The binder covered a largely helical face of its target, the FAD assembly factor SdhE from Gammaproteobacteria. That face was mostly greasy, with aromatic and aliphatic side chains in a broad patch, but acidic and basic residues were set in and around it. A good partner therefore had to offer both nonpolar surface and well-matched charge. The sequences were as follows.

Target, SdhE: MWINYIILLMSELLNKAKFKARRGLNELDKIFVPFVERHFKNLSEQEISELFRLFEIDDVILADIIIYRKTEYPEELKGIFIKLFEFYSEI

Starting binder, 63 residues: QSESEEKEAARKALRPKMPPALQLMLESDAEEEEEDDGAAASTDDFVITLAISTLSLARYILQ

Predicted structure:
Amino acid sequence: MWINYIILLMSELLNKAKFKARRGLNELDKIFVPFVERHFKNLSEQEISELFRLFEIDDVILADIIIYRKTEYPEELKGIFIKLFEFYSEI
Amino acid sequence: QSESEEKEAARKALRPKMPPALQLMLESDAEEEEEDDGAAASTDDFVITLAISTLSLARYILQ
């Protein structure tokens, strides 16, 4: 019973993450969409929380942090940004 | 009489248990298109936060 609720809850969280990963800025979509599809289910609960907080950041700021490397990531989101950079270095 | 109280207790005991986060997530998916004002954004954040907390608790219990 509880294991079924965990599976359903993860599925719904994944669906929300897929929706938020589509930013409309093509360069970000190419990173976020496959990152969520491939890695979301392997994230800890803390990293999932950090990912949704990351998605609240404006596209211009996200591009400056991830793509253009002009701005430092917020330290409170370090865990998820490290994983995102690892993923980005591989694609 | 006391019989009424026993029936109330039995009815509560038979109520299905569904985690509140799961219930809210399912309802949110059904209504996501129709809530496009600022209240919808605040509700979405609350649902996500509750879902993460519930997931963390469930995994702790099951470990």
């Amino acid at each position: 019973m509880w294991i079924n609720y965990i599976i359903l809850l993860m599925s719904e969280l994944l669906n929300k993450a897929k929706f938020k990963a589509r930013r409309g800025l093509n360069e970000l979509d190419k990173i976020f969409v496959p990152f969520v599809e491939r890695h979301f289910k392997n994230l800890s609960e803390q990293e999932i929380s950090e990912l949704f907080r990351l998605f609240e950041i404006d596209d211009v700021i996200l591009a400056d942090i991830i793509i253009y490397r002009k701005t430092e990531y917020p330290e409170e989101l370090k865990g998820i940004f490290i994983k995102l950079f690892e993923f980005y270095s591989e694609i | 009489q006391s019989e009424s109280e026993e029936k109330e207790a039995a009815r509560k005991a038979l109520r299905p248990k569904m985690p509140p986060a799961l219930q809210l997530m399912l309802e949110s998916d059904a209504e996501e298109e129709e809530e496009d004002d600022g209240a919808a954004a605040s509700t979405d954040d609350f649902v996500i936060t509750l879902a993460i907390s519930t997931l963390s608790l469930a995994r702790y219990i099951l470990q």

On the target, Trp2, Tyr5, Ile6, Leu8, Leu9, Met10 and Leu13 supplied much of the nonpolar surface, joined by Phe19, Ile48 and Phe52. Glu12, Lys16, Lys20, Glu45 and Glu56 supplied the charge. Every structure and every verdict on binding below was computed; none was measured. The starting binder could not be placed reliably on this surface, so its own contacts were unknown.

## Mutant 1: helix 3, positions 44, 56 and 62

Asp44→Glu + Ser56→Ala + Leu62→Met was predicted to improve binding, and the mutant became the current lead. The starting contacts could not be compared, but the new ones were clear. On the binder's third helix, Glu44 formed a salt bridge with target Lys20, Ala56 lay against target Glu45, and Met62 rested on target Trp2. The opposite charges of Glu44 and Lys20 probably suited each other, although the three substitutions were not separated.

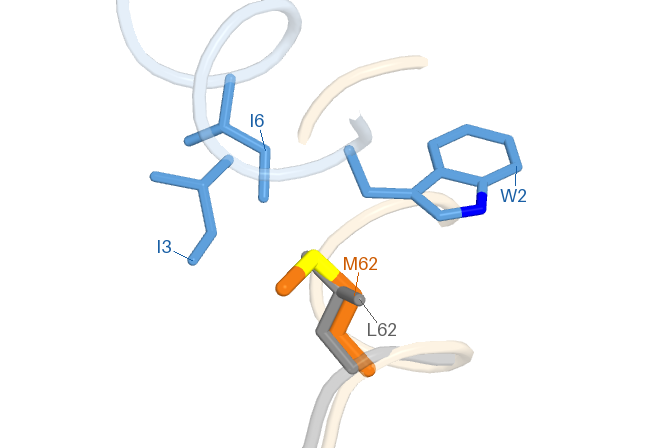
Close-up of Leu62→Met near target Trp2, Ile3 and Ile6, with the old side chain in gray, the new one in orange and the target's residues in blue. In every panel, a dashed line is a polar contact in that particular model; some don't hold up in repeat predictions, and the text doesn't count them.

## Mutant 2: helix 3, positions 48 and 56

In the Ile48→Ser + Ala56→Lys mutant, recognition of the target was predicted to be poorer, and the current lead was kept. In the lead, binder Ile48 sat against target Lys16 and Phe52, while Ala56 touched target Glu45. The mutant itself had no dependable placement, so its new contacts could not be read. Serine is smaller and more polar than isoleucine, which may have cost nonpolar contact with Phe52; the share due to Lys56 is unknown.

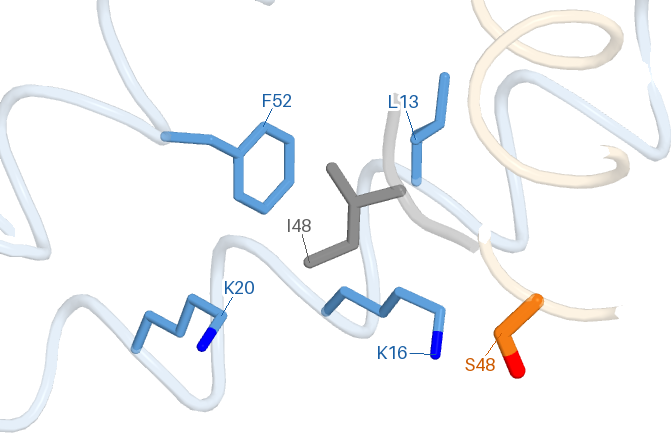
Close-up of Ile48→Ser, laid onto the earlier design's pose, with target Leu13, Lys16, Lys20 and Phe52.

## Mutant 3: helix 3, positions 45, 52 and 54

When Asp45→Glu + Ile52→Leu + Thr54→Val was introduced into the current lead, binding to the target was expected to weaken, and the substitutions were dropped. Before the change, binder Asp45 stood near target Glu56, a pairing of like charges. Ile52 nestled among target Leu13, Glu45, Ile48 and Ser49, and Thr54 met target Tyr5 and Leu9. Asp45→Glu kept the unfavorable charge, which may have contributed. The mutant's pose was too uncertain to show what the other two did.

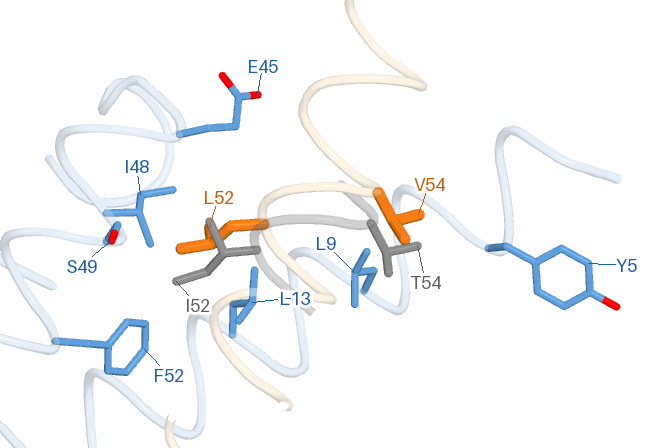
Close-up of Ile52→Leu and Thr54→Val, with target Tyr5, Leu9, Leu13, Glu45, Ile48, Ser49 and Phe52.

## Mutant 4: positions 24, 44 and 55

Leu24→Gln + Glu44→Ala + Leu55→Ser was predicted to weaken binding severely, and the current lead stood. Binder Leu24, on helix 2, had made only marginal contact with target Gln46, Ser49 and Arg53. On helix 3, Glu44 held its salt bridge with target Lys20, and Leu55 was buried against target Ile6, Leu9 and Glu45. Alanine cannot form a salt bridge and serine offers little nonpolar surface, so both losses plausibly mattered. No reliable pose was available to divide the blame.

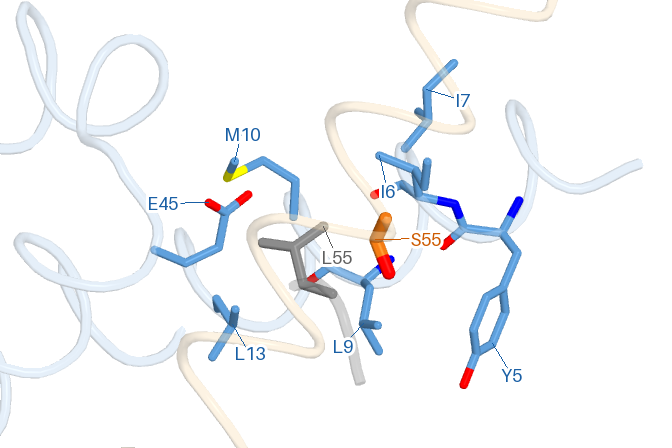
Close-up of Leu55→Ser, laid onto the earlier design's pose, with target Tyr5, Ile6, Ile7, Leu9, Met10, Leu13 and Glu45.

## Mutant 5: helix 3, position 55

In the Leu55→Phe mutant, recognition of the target was predicted to be poorer, and leucine stayed in the current lead. This was a single substitution, so the result belonged to position 55 alone. The leucine had filled a site beside target Ile6, Leu9 and Glu45. Phenylalanine is also nonpolar but larger, and its bulk may not have fitted there. The contacts it would make remained unresolved.

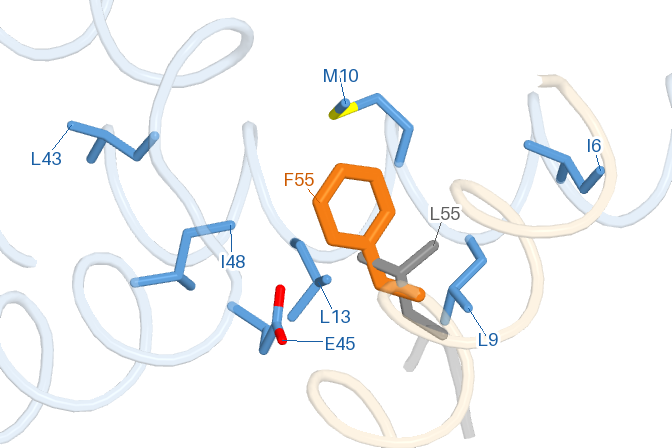
Close-up of Leu55→Phe, with target Ile6, Leu9, Met10, Leu13, Leu43, Glu45 and Ile48.

## Mutant 6: helix 3, positions 55 and 56

When Leu55→Trp + Ala56→Leu was introduced, binding to the target was expected to weaken greatly, and the current lead was unchanged. The two neighbors had contacted target Ile6, Leu9 and Glu45 through Leu55, and Glu45 again through Ala56. Both replacements were bulkier, and crowding is a plausible cause. With no trustworthy pose, their effects could not be told apart.

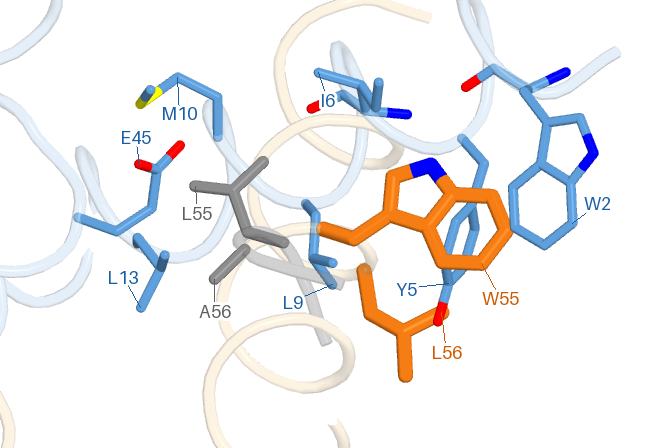
Close-up of Leu55→Trp and Ala56→Leu, laid onto the earlier design's pose, with target Trp2, Tyr5, Ile6, Leu9, Met10, Leu13 and Glu45.

## Mutant 7: positions 18, 41 and 59

Met18→Leu + Ala41→Glu + Arg59→Ser was predicted to weaken binding, so none of the three was carried forward. Binder Met18 and Ala41, both in loops, had no lasting contact with the target in the lead. Arg59, on helix 3, lay along target Glu45 and formed a salt bridge with it. Uncharged serine could not replace that bridge, which may explain part of the loss. The mutant's own contacts could not be assigned.

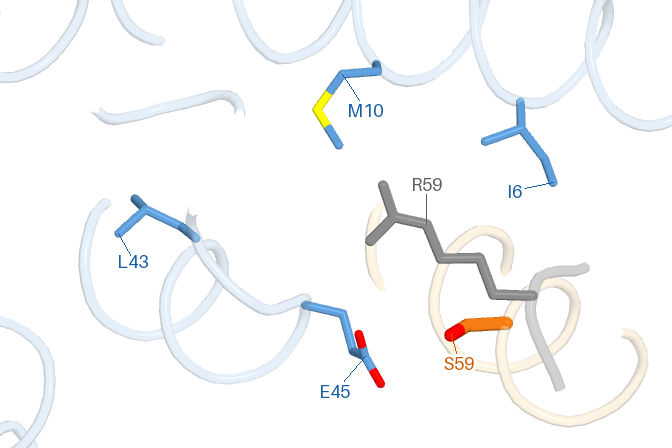
Close-up of Arg59→Ser, with target Ile6, Met10, Leu43 and Glu45.

## Mutant 8: helix 2, positions 26 and 29

In the Leu26→Arg + Asp29→Asn mutant, recognition of the target was predicted to be better, and it became the current lead. Neither original residue had a steady contact. Afterward, binder Arg26 formed a salt bridge with target Glu12, while the side chain of Asn29 hydrogen-bonded to both the backbone and the side chain of Glu12 and also touched Lys16. Elsewhere, binder Met18 and Leu22 gained contact with target Tyr5, and Leu22 with Leu8. Replacing a nonpolar and an acidic residue beside Glu12 with a basic and a neutral polar one probably suited its negative charge, though the pair was not separated.

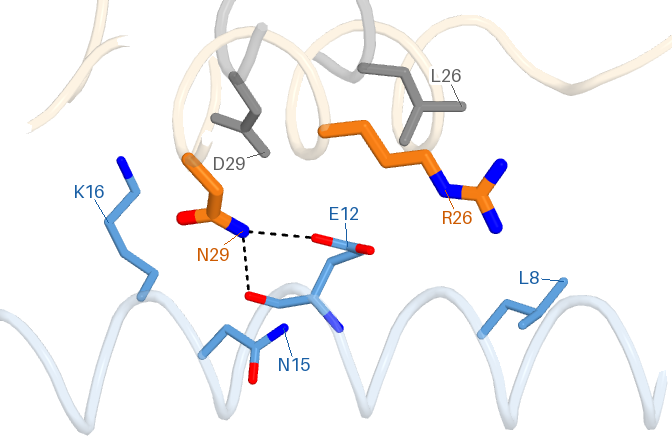
Close-up of Leu26→Arg and Asp29→Asn, the old binder laid onto the new pose, with target Leu8, Glu12, Asn15 and Lys16.

## Mutant 9: positions 32, 45 and 55

When Glu32→Trp + Asp45→Asn + Leu55→Phe was introduced, binding to the target was expected to weaken greatly, and the current lead was retained. Binder Glu32, on helix 2, had contacted target Lys16 and Phe19 and made a salt bridge with Lys16. Asp45 now had a salt bridge with target Arg53, despite nearby Glu56, and Leu55 still met Ile6 and Glu45. Two charged partners were removed at once, a likely handicap. Leu55→Phe had already looked unfavorable alone in an earlier lead, but the shares here were unresolved.

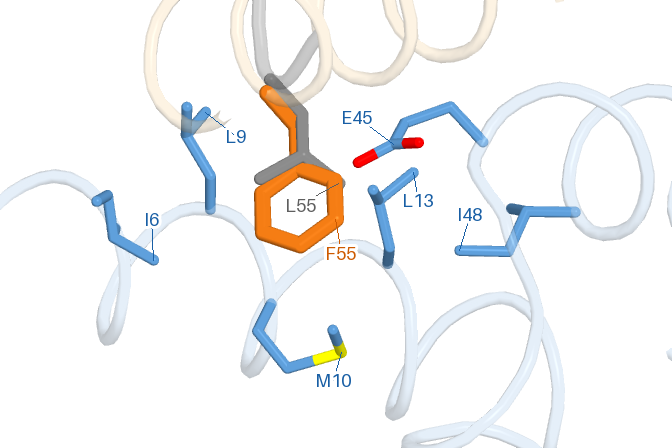
Close-up of Leu55→Phe, with target Ile6, Leu9, Met10, Leu13, Glu45 and Ile48.

## Mutant 10: helix 3, positions 45 and 56

Asp45→Glu + Ala56→Glu was predicted to weaken binding, and neither substitution was kept. This mutant could be placed. Binder Glu45 lost the salt bridge with target Arg53 but remained near target Glu56. Binder Glu56 still touched target Glu45, now as one acid against another. Repulsion between these like charges may have contributed. Binder Met18 also lost its contact with target Tyr5.

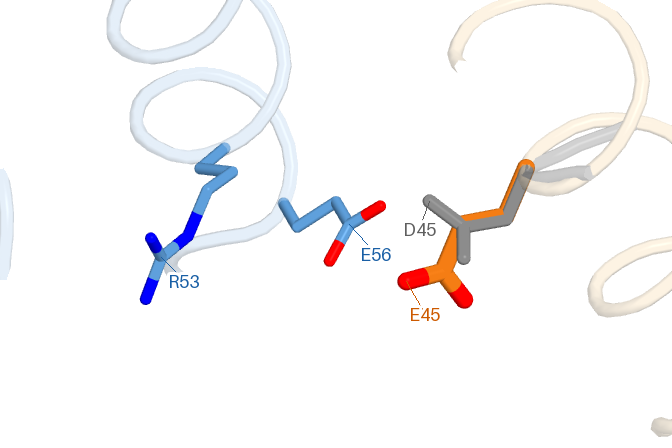
Close-up of Asp45→Glu, with target Arg53 and Glu56.

## Mutant 11: loop position 15

In the Arg15→Asp mutant, recognition of the target was predicted to be essentially intact, and the current lead was not replaced. Position 15 had no steady target contact with either side chain, which probably explains its tolerance of a full charge reversal. Two contacts elsewhere disappeared, Met18 with target Tyr5 and the Asp45 salt bridge with target Arg53, without a clear predicted cost.

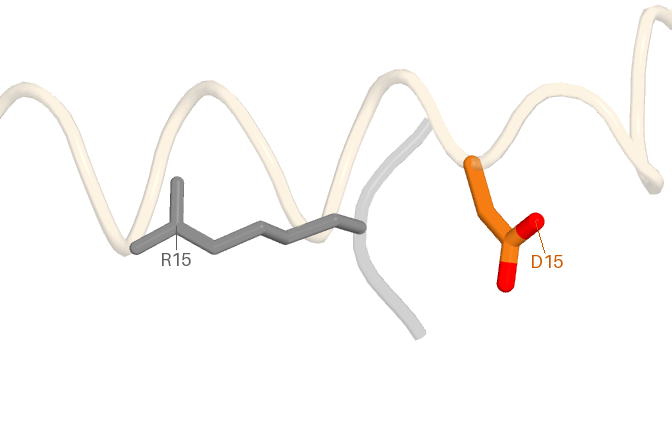
Close-up of Arg15→Asp, the old binder laid onto the new pose, with no target residue close enough to be drawn.

## Mutant 12: loop position 18

When Met18→Leu was introduced alone, binding to the target was expected to stay about the same, and methionine remained in the current lead. Met18 had touched target Tyr5; Leu18 touched both Tyr5 and Trp2. Binder Arg15 also reached Trp2, while Leu22 lost contact with target Leu9. Both side chains are nonpolar and similar in size, which may be why the exchange mattered so little.

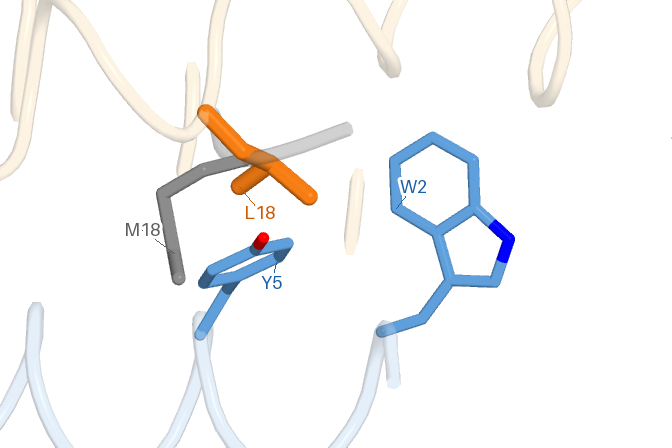
Close-up of Met18→Leu, the old binder laid onto the new pose, with target Trp2 and Tyr5.

## Mutant 13: positions 14, 36 and 49

Leu14→Gly + Asp36→Pro + Thr49→Asp was predicted to improve binding, and the mutant became the current lead. Loop position 14 had no steady contact before or after. Thr49, on helix 3, had only grazed target Arg53, and Asp49 made no lasting contact. In the loop after helix 2, however, Pro36 settled against target Phe19, where Asp36 had touched nothing. A nonpolar residue probably suits that aromatic ring better than an acid, but the gain cannot be credited to Pro36 alone. The Met18 contact with Tyr5 and the Asp45 bridge to Arg53 were both lost.

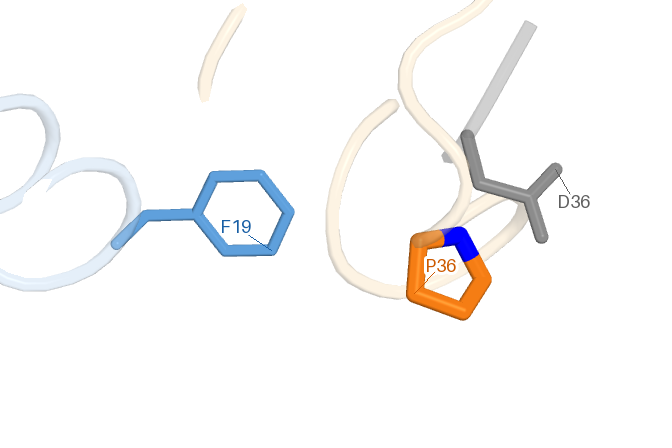
Close-up of Asp36→Pro, the old binder laid onto the new pose, with target Phe19.

## Mutant 14: positions 19, 22 and 26

In the Pro19→Glu + Leu22→Tyr + Arg26→Glu mutant, recognition of the target was predicted to be much poorer, and the current lead was kept. Binder Pro19 had rested on target Tyr5, Leu22 on Tyr5, Leu8 and Leu9, and Arg26 had bridged to Glu12. All these contacts vanished as the binder shifted, and Met25 lost target Glu12, Leu13 and Lys16. Leu55 regained Leu9, a small compensation. Placing Glu26 opposite acidic Glu12 probably hurt, though the other two changes may have hurt as well.

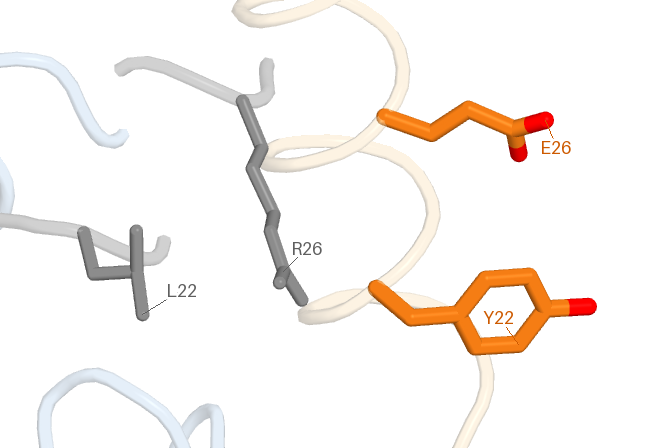
Close-up of Leu22→Tyr and Arg26→Glu, the old binder laid onto the new pose, with no target residue close enough to be drawn.

## Mutant 15: helix 2, position 34

When Glu34→Arg was introduced, binding to the target was expected to improve greatly, and the mutant became the current lead. Neither side chain had a steady target contact. Binder Asn29 gained target Phe19, but Pro19 and Ala58 lost Tyr5, and Glu32 lost its packing against Lys16. These contacts do not explain so large a gain. One possibility is that arginine relieved repulsion within the binder's own run of glutamates.

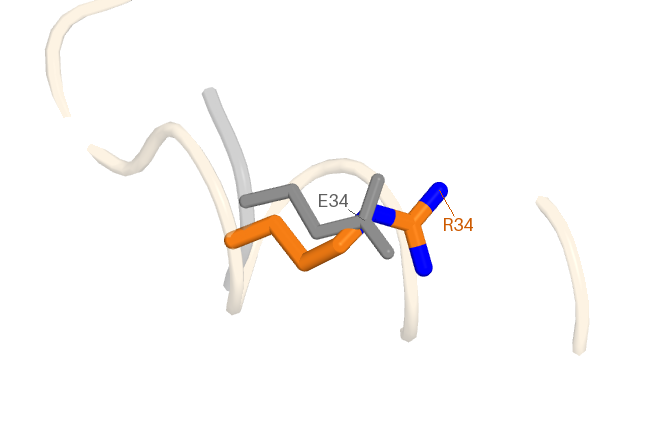
Close-up of Glu34→Arg, with no target residue close enough to be drawn.

## Mutant 16: helix 2, position 28

Ser28→Ile was predicted to weaken binding, and serine was retained. Binder Ser28 had hydrogen-bonded to target Lys16; Ile28 merely lay against it. Met25 and Asn29 also lost their contacts with Lys16, and Asn29 lost Phe19. Isoleucine's side chain cannot hydrogen-bond, a likely reason for the decline.

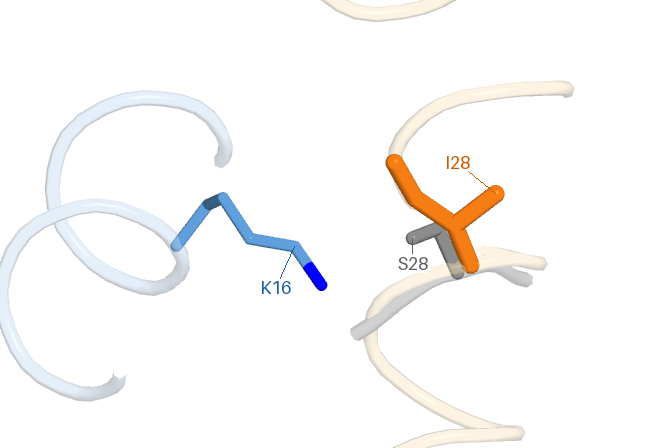
Close-up of Ser28→Ile, with target Lys16.

## The best design and what the target wants

The best design overall was the Glu34→Arg mutant, predicted to bind far better than the starting binder and placed with confidence.

Final binder: QSESEEKEAARKAGRPKMPPALQLMRESNAEEEREPDGAAASTEDFVIDLAISTLALARYIMQ

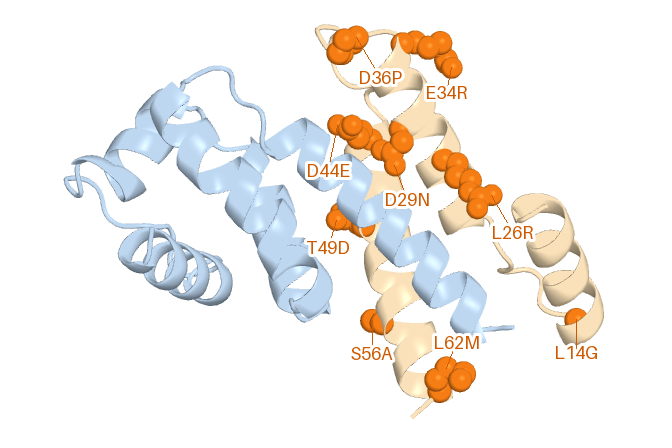
The whole final complex, with the target in pale blue, the binder in pale orange and the side chains that differ from the start as orange spheres.

The predictions favor a binder that meets SdhE with two helices, each combining nonpolar contact with matched charge. On helix 3, position 55 most clearly called for leucine: phenylalanine alone was unfavorable, and serine and tryptophan appeared only in mutants that fared much worse. Ile48 and Ile52 supplied further nonpolar contact, and Met62 covered target Trp2. Small Ala56 was the safest choice beside target Glu45, since lysine, leucine and glutamate there all came in weaker combinations. Acidic Glu44 suited target Lys16 and Lys20, and basic Arg59 suited Glu45.

On helix 2, the predictions favor nonpolar Leu22 and Met25, basic Arg26 facing target Glu12, and Asn29 hydrogen-bonding to the same residue. Ser28 should keep its polar side chain for Lys16, the clearest lesson on this helix, and acidic Glu32 also suits that lysine. Pro36 is a reasonable partner for Phe19, although its benefit was never isolated. Arg34 carried a large predicted gain that its contacts leave unexplained.

What to avoid is acid facing Glu12 or Glu45, excess bulk at position 55, and polar replacements in the nonpolar core. Asp45 remains ambiguous: it sits near target Glu56, yet neither glutamate nor asparagine appeared in a better mutant. Loop positions 15 and 18 seem more forgiving.